# Shaping a minibinder against the ferric uptake regulation protein

The target is the ferric uptake regulation protein, with this sequence: MDQTSLRGAGMKATYPRLKILELFELYPERHLSAADVYRLLMQSRVDIGLATVYRVLGQLSHAGLLARHQFDAQTSVFELAAKGQHDHLVCTACGAVAESSDPAIAEQARRRAARHGFVLDSYSLSLYGRCAQCRNAIKGVFE

The binder is a helical minibinder of 64 residues, which starts as: GMTELEEFQEVYREFEQLEAELKVKLGRSSSRAERAKIRQQIRDAEFMMEPMAEGMRAARARQQ

A model of the two together, with the target as the first chain:
Amino acid sequence: MDQTSLRGAGMKATYPRLKILELFELYPERHLSAADVYRLLMQSRVDIGLATVYRVLGQLSHAGLLARHQFDAQTSVFELAAKGQHDHLVCTACGAVAESSDPAIAEQARRRAARHGFVLDSYSLSLYGRCAQCRNAIKGVFE
Amino acid sequence: GMTELEEFQEVYREFEQLEAELKVKLGRSSSRAERAKIRQQIRDAEFMMEPMAEGMRAARARQQ
């Protein structure tokens, strides 16, 4: 339970905020949509409406406790912001998201910025392709 | 309590008010870094409003 994180961000610790943060802390490797959060809360018999789930996700994202990503045109997914810098690999066929972190890529991003006179504060890298499962199942269906 | 429709409406208004407040803050800010952050926060609020509008439409349809 991360009341300390809420307090550090200047947010009151309400029941919905605590329960939703708890989900992200239990599943730190997952990217969850609002629908995913709602479904998980229902399975745990936590009675928080879908509108409230969106309210809390927006509030936590605005406060910098969650990071929001939109890997496709229709859906935002969220993860804990405190996970630090990492890259995303997104399957264009099934939507699976894998995390990756490569110090060599991070270093090259910093060096490229420096060559242009920048001090790099952050970067974001999303790679789109086909996961191993989708590669093996069908390739070139529309070729 | 509130109906499902009223909940979506309330949350929509909260994001709409946040967007309006951020636009005022943007107009007062002279820092390039702060302005870029505020612009991103405005875009985030706008993206959250869209699912609320859809929720309102779906809730109204269920009342048919």
């Amino acid at each position: 339970m991360d009341q300390t994180s809420l307090r550090g961000a200047g947010m009151k610790a309400t029941y919905p905020r605590l329960k939703i943060l708890e989900l992200f802390e239990l599943y730190p490797e997952r990217h969850l949509s609002a629908a995913d959060v709602y479904r998980l809360l229902m399975q745990s018999r936590v009675d928080i409406g879908l509108a409230t789930v969106y309210r809390v996700l927006g509030q936590l994202s605005h406060a910098g406790l969650l990071a929001r990503h939109q890997f496709d045109a229709q859906t935002s997914v969220f993860e804990l912001a405190a996970k630090g810098q990492h890259d995303h690999l997104v399957c264009t066929a099934c939507g699976a998201v894998a995390e990756s972190s490569d110090p060599a890529i991070a270093e090259q991003a910093r060096r490229r910025a420096a060559r242009h006179g920048f001090v790099l504060d952050s970067y974001s890298l999303s790679l789109y392709g086909r996961c191993a499962q989708c590669r093996n199942a069908i390739k070139g269906v529309f070729e | 309590g509130m109906t499902e429709l009223e909940e979506f409406q309330e949350v929509y208004r909260e994001f709409e008010q946040l967007e309006a407040e951020l636009k005022v803050k943007l107009g007062r800010s002279s820092s390039r870094a702060e302005r870029a952050k505020i612009r991103q926060q405005i875009r985030d609020a706008e993206f959250m409003m869209e699912p609320m509008a859809e929720g309102m439409r779906a809730a109204r349809a269920r009342q048919q």

In the starting model, the binder's first helix lies against a helical stretch of the target that presents Leu50, Ala51, Tyr54, Arg55, Gly58 and His62. Its second helix also meets the target's Tyr54 and reaches across to Arg68, Gln70 and Phe78. All structures and binding effects here are computed rather than measured, so they may be mistaken.

Each mutant carries one substitution and is compared with the working design, meaning the best design so far.

## The first helix, from the target's Leu50 to His62

L18I changes the binder's Leu18, which rests against the target's His62. Can this mutant out-bind the starting design? No, it is predicted to fall short, and Leu18 stays. The mutant has no reliable placement on the target, so its contacts are unknown. Isoleucine matches leucine in size but branches nearer the backbone, which may spoil the fit against the histidine ring.

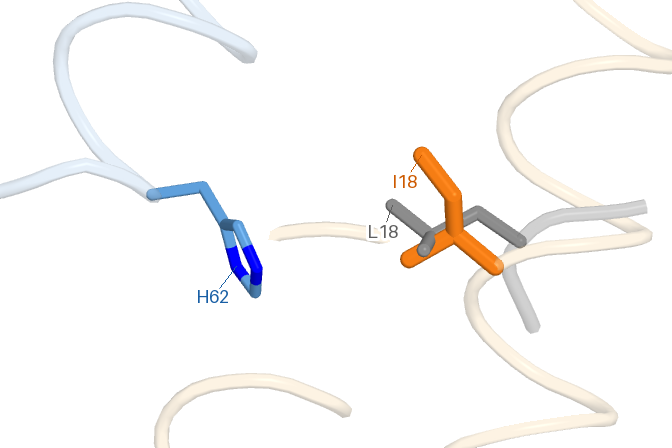
L18I is shown beside the target's His62, with the old side chain in gray, the new one in orange and the target residue in blue. Here and below, any dashes link polar atoms that lie close in one sampled model; the text goes by what most predictions agree on, which may be fewer bonds.

F15L replaces the binder's Phe15, whose ring lies over the target's Tyr54, Arg55 and Gly58. True or false: F15L strengthens binding to the target. False; predicted binding gets weaker, and the complex becomes uncertain. Glycine has no side chain, so Gly58 probably leaves a hollow that a broad ring covers better than leucine can.

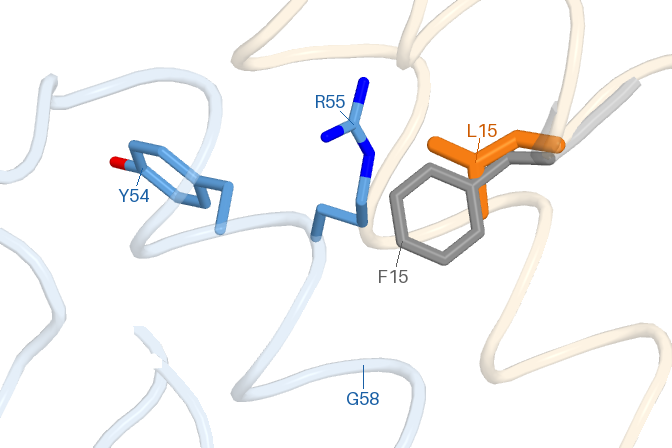
F15L is overlaid on the earlier design's pose, with the target's Tyr54, Arg55 and Gly58.

L22F enlarges the binder's Leu22, which only grazes the target's His62. Tell me if this compromises binding. Yes, binding is compromised in the prediction, and no dependable arrangement emerges. An aromatic ring can stack on histidine, but it needs the right distance and angle, which this peripheral position may not offer.

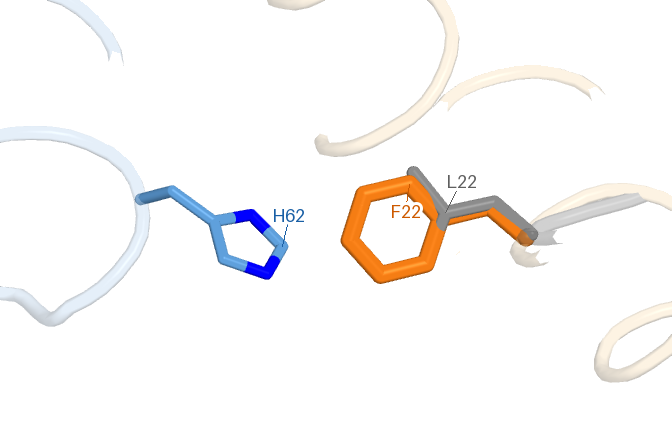
L22F is overlaid on the earlier design's pose, near the target's His62.

F15M puts a flexible, sulfur-containing chain where the binder's Phe15 meets the target's Tyr54, Arg55 and Gly58. Does it strengthen or weaken the complex? It weakens the modelled complex, leaving the new contacts unresolved. Methionine is hydrophobic too, so the result suggests that the shape and rigidity of the ring also count.

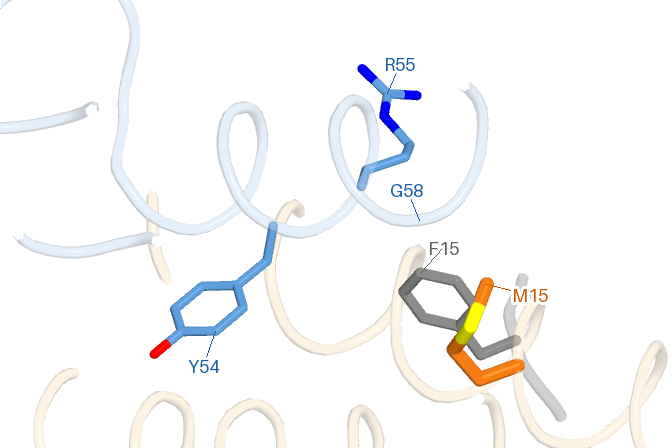
F15M is shown with the target's Tyr54, Arg55 and Gly58.

F8H alters the binder's Phe8, which covers the target's Leu50 and Ala51 from early in the first helix. Describe how this mutant binds compared with the working design. It is expected to bind more weakly, and where it would sit is unclear. Histidine keeps a ring, but a smaller, more polar one, probably a poor partner for hydrocarbon side chains that cannot hydrogen-bond to it.

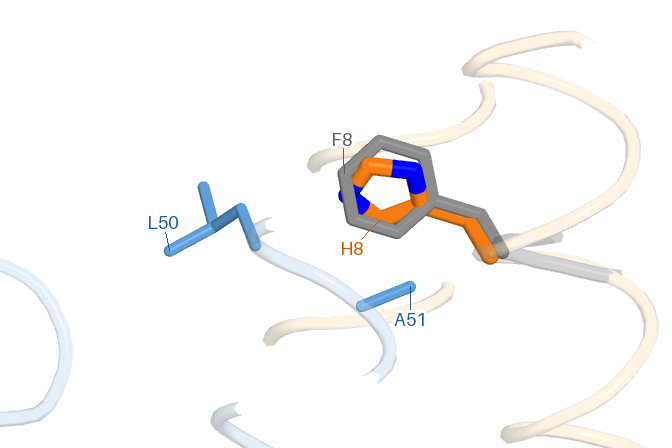
F8H is laid onto the earlier design's pose, beside the target's Leu50 and Ala51.

E14F replaces the binder's Glu14, which lies along the target's Arg55 and forms a salt bridge with it. Would this hurt the binder's grip? Yes, it is predicted to weaken binding, with no trustworthy bound structure to inspect. Aromatic rings can pair with arginine, but here that possibility apparently does not repay the loss of the negative charge.

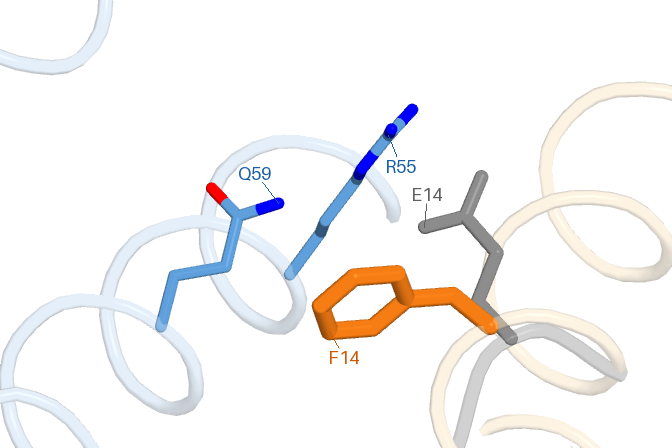
E14F is shown with the target's Arg55 and Gln59.

E10S shortens the binder's Glu10, which sits a helical turn from Glu14 and also makes a salt bridge to the target's Arg55. Can this mutant out-bind the working design? No, its computed binding falls short, and its position on the target is in doubt. Serine is neutral and probably too short to replace the salt bridge with a hydrogen bond.

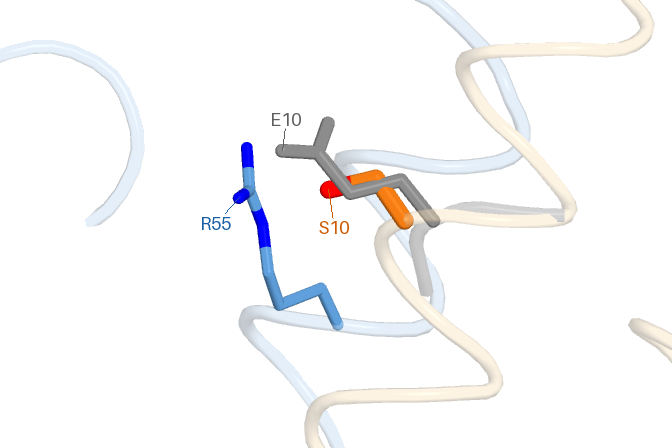
E10S is shown beside the target's Arg55.

L22Y brings a ring with a hydroxyl group to the spot where the binder's Leu22 brushes the target's His62. True or false: L22Y strengthens binding. False; modelled binding gets weaker, and no contacts can be assigned with confidence. Both phenylalanine and tyrosine lose to leucine here, which suggests that aromatic bulk is awkward at this edge. The starting sequence remains the working design.

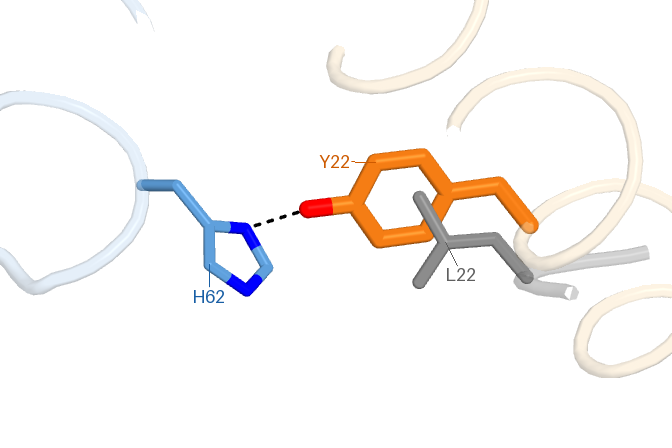
L22Y is shown beside the target's His62.

## The second helix near the target's Tyr54

A53L enlarges the binder's Ala53, a second-helix residue with no lasting contact to the target. Tell me if this compromises binding. It doesn't; it strengthens predicted binding, and A53L joins the working design. Leu53 makes no consistent contact with the target either, so the contacts do not explain the gain. Better packing within the binder is one possibility.

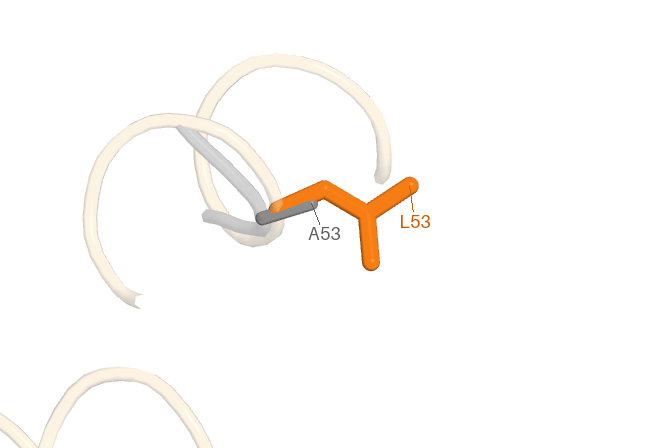
A53L is shown on the binder, with no target residue close enough to draw.

P51E replaces the binder's Pro51, which sits against the target's Tyr54. Does it strengthen or weaken the complex? It strengthens the modelled complex, and P51E is carried forward alongside A53L. Glu51 still lies against the tyrosine and now hydrogen-bonds to it as well.

Contacts also shift along the second helix. The binder's Gln41 gains a hydrogen bond to the backbone of the target's His62, and the binder's Phe47 trades the target's Gln70 for Ser76. The binder's Asp44 stops packing against the target's Arg68 but keeps the salt bridge, while the binder's Met48 leaves Tyr54. Proline lacks the backbone hydrogen that a regular helix uses, so the gain may come from a relaxed helix, the new hydrogen bonds, or both.

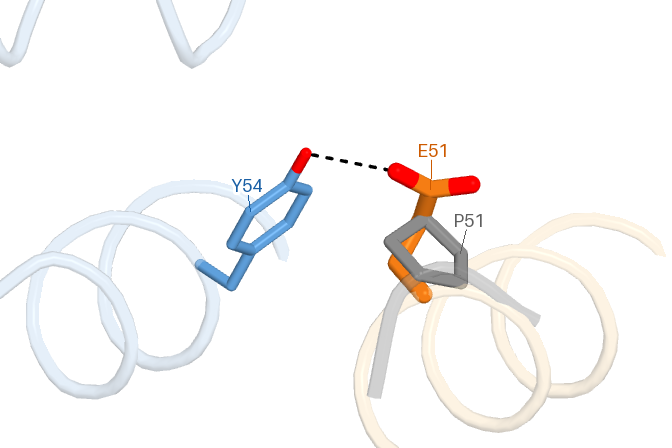
P51E is shown beside the target's Tyr54.

## The patches around the target's Arg55 and Arg68

F15I places isoleucine where the binder's Phe15 covers the target's Tyr54, Arg55 and Gly58. Describe how this mutant binds compared with the updated working design. It is predicted to bind far more weakly, with no convincing fit to the target. Like leucine and methionine, isoleucine lacks the flat face that this patch seems to favor.

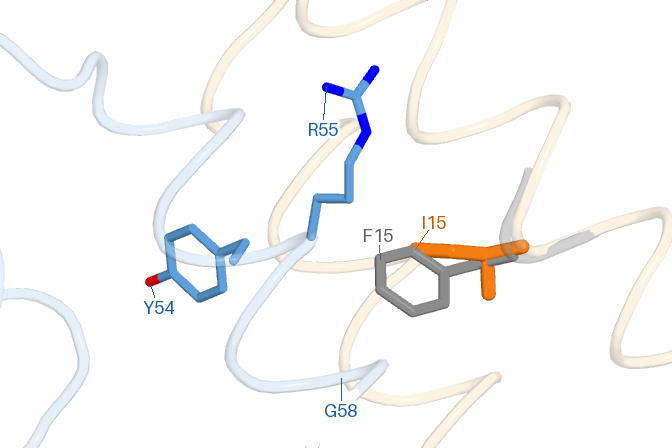
F15I is overlaid on the earlier design's pose, with the target's Tyr54, Arg55 and Gly58.

V11Y enlarges the binder's Val11, which nestles against the target's Ala51 and Arg55 from the first helix. Would this hurt the binder's grip? Yes, it is expected to weaken binding greatly, and the bound arrangement becomes unreliable. Val11 sits between the binder's Phe8 and Phe15, where a tyrosine probably has too little room and holds the surfaces apart.

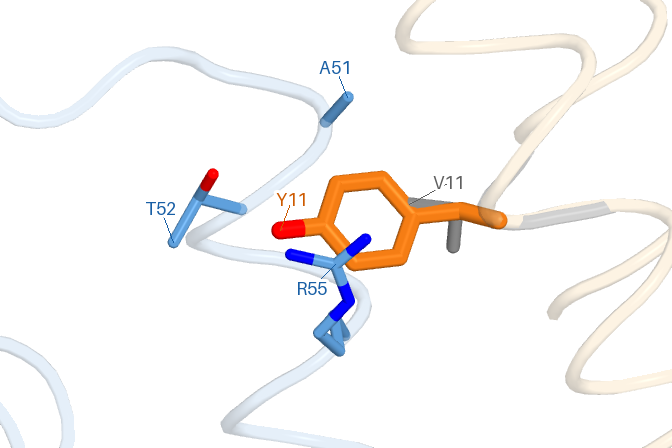
V11Y is laid onto the earlier design's pose, with the target's Ala51, Thr52 and Arg55.

F15V puts a small, branched side chain in place of the binder's Phe15, over the target's Tyr54, Arg55 and Gly58. Can this mutant out-bind the working design? No, it falls far short in the prediction, and its contacts cannot be read. Valine probably leaves much of the patch uncovered. Every replacement tried here removes the aromatic ring, which is the likeliest common cause of the losses.

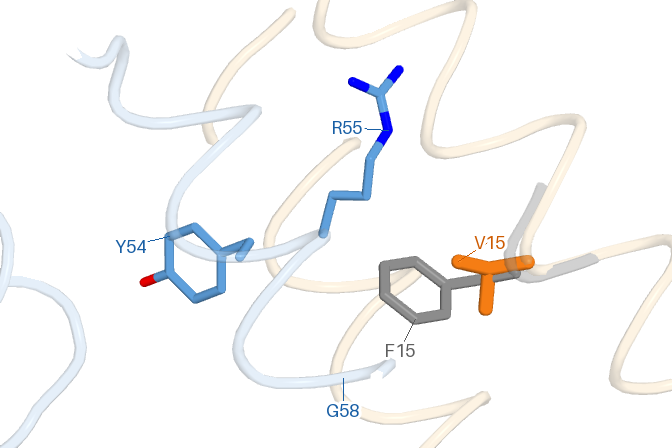
F15V is overlaid on the earlier design's pose, beside the target's Tyr54, Arg55 and Gly58.

F47M changes the binder's Phe47, which leans from the second helix onto the target's Arg68, in a strand, and Ser76, in a loop. True or false: F47M strengthens binding. False; computed binding gets much weaker, and the complex is poorly defined. A ring offers a broad surface to arginine and can attract its positive charge, a role that methionine probably cannot fill.

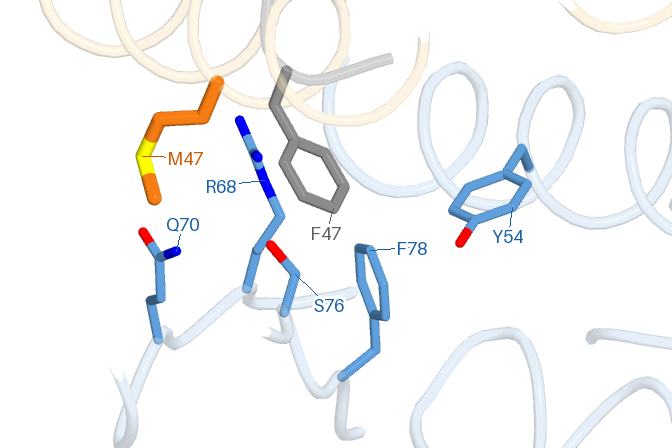
F47M is shown with the target's Tyr54, Arg68, Gln70, Ser76 and Phe78.

E10R reverses the charge of the binder's Glu10, a salt-bridge partner of the target's Arg55. Tell me if this compromises binding. Yes, predicted binding is severely compromised, and the mutant finds no credible placement. As with serine, the acid is gone, and the new positive charge may also repel Arg55. The working design still carries only A53L and P51E.

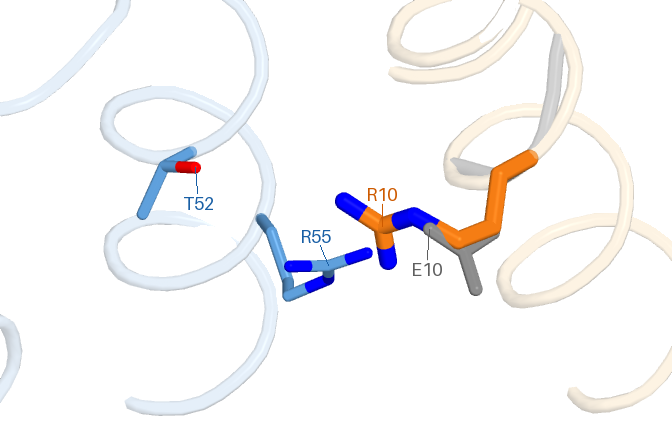
E10R is laid onto the earlier design's pose, near the target's Thr52 and Arg55.

## The second helix away from the site, and the first helix's contact face

R32S swaps the binder's Arg32, a second-helix residue with no persistent target contact, for a small neutral one. Does it strengthen or weaken the complex? It strengthens the predicted complex, and R32S enters the working design. Ser32 has no regular partner on the target either, so the contacts offer no explanation. Removing a positive charge might ease repulsion within this arginine-rich stretch of the binder, or with the target's arginines.

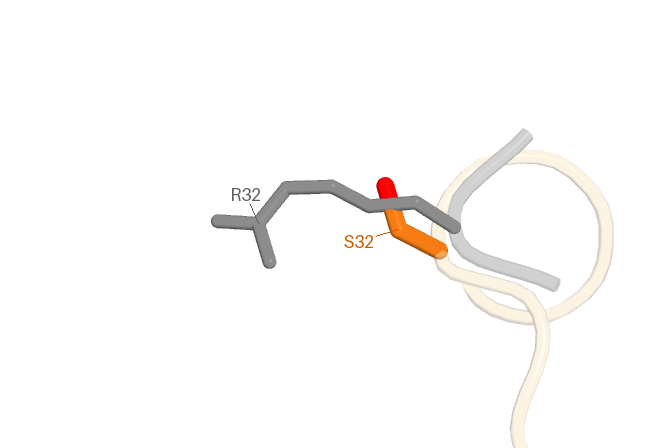
R32S is shown on the binder, with no target residue near enough to draw.

F8M replaces the ring of the binder's Phe8, on the target's Leu50 and Ala51, with a flexible nonpolar chain. Describe how this mutant binds compared with the working design. It is expected to bind far more weakly, and its interface is uncertain. Histidine keeps a ring and methionine keeps the hydrophobic character, yet both lose, suggesting that this position needs the two properties together.

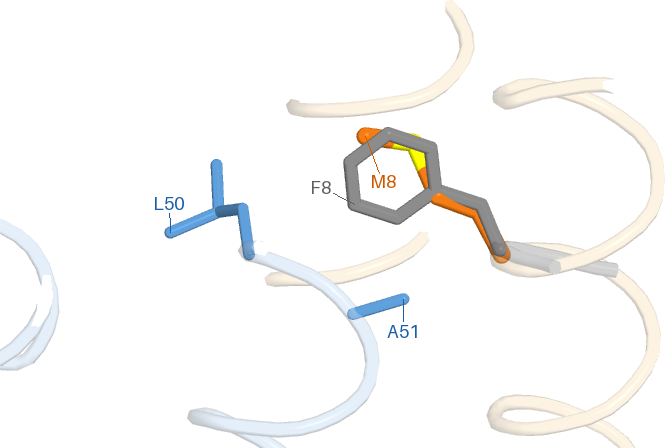
F8M is shown beside the target's Leu50 and Ala51.

E14Q turns the binder's Glu14, salt-bridged to the target's Arg55, into its neutral amide. Would this hurt the binder's grip? Yes, it sharply weakens modelled binding, leaving no dependable picture of the complex. Glutamine has nearly the shape of glutamate, so this result, together with E14F, points to charge as the important feature. Glu14 stays.

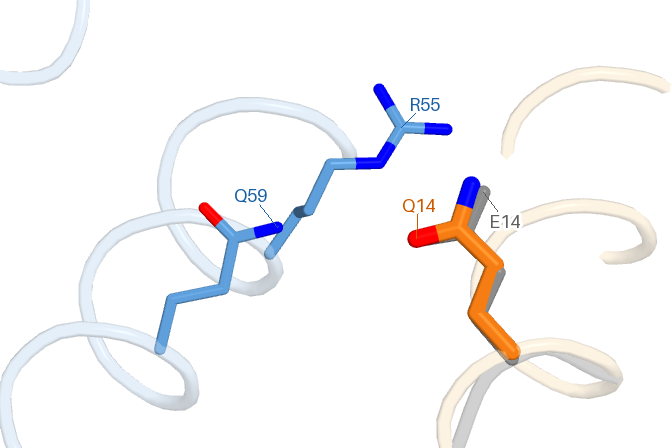
E14Q is overlaid on the earlier design's pose, with the target's Arg55 and Gln59.

## The whole interface

The best design overall combines R32S, P51E and A53L. It is predicted to bind far better than the starting design, and its interface is modelled with confidence.

Its sequence is: GMTELEEFQEVYREFEQLEAELKVKLGRSSSSAERAKIRQQIRDAEFMMEEMLEGMRAARARQQ

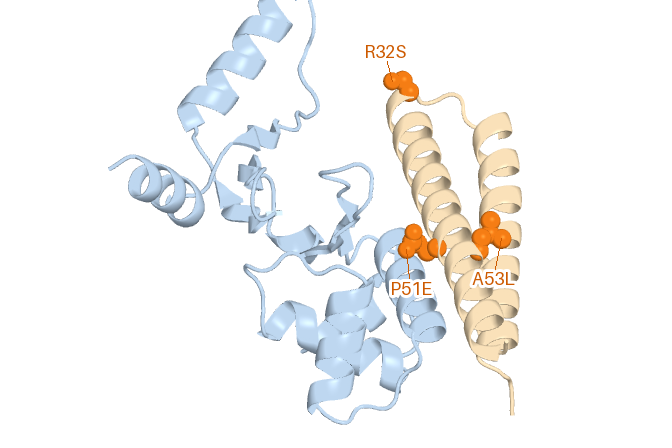
The final complex is shown with the target in pale blue, the binder in pale orange and the side chains that differ from the start as orange spheres.

On the binder's first helix, the predictions favor a precisely shaped hydrophobic stripe. Phe8 covers the target's Leu50 and Ala51, compact Val11 fits against Ala51 and Arg55, Phe15 spans Tyr54, Arg55 and Gly58, and Leu18 meets His62. Beside that stripe, they favor acids at binder positions 10 and 14, both paired with the target's Arg55.

On the second helix, they favor an aromatic ring at position 47, against the target's Arg68 and Ser76, and glutamate over proline at 51, hydrogen-bonded to the target's Tyr54. The final model also has the binder's Gln41 hydrogen-bonding to the target's His62, Asp44 pairing with Arg68, Met48 resting on Leu57 and Phe78, and Met52 touching Tyr54, although no mutant tests those binder positions. Ser32 and Leu53 improve predicted binding without lasting target contacts, so binder positions outside the interface deserve attention too.

The predictions argue against giving up phenylalanine at binder positions 8, 15 or 47, putting bulky rings at 11 or 22, exchanging leucine for isoleucine at 18, and removing or reversing the negative charges that face the target's Arg55.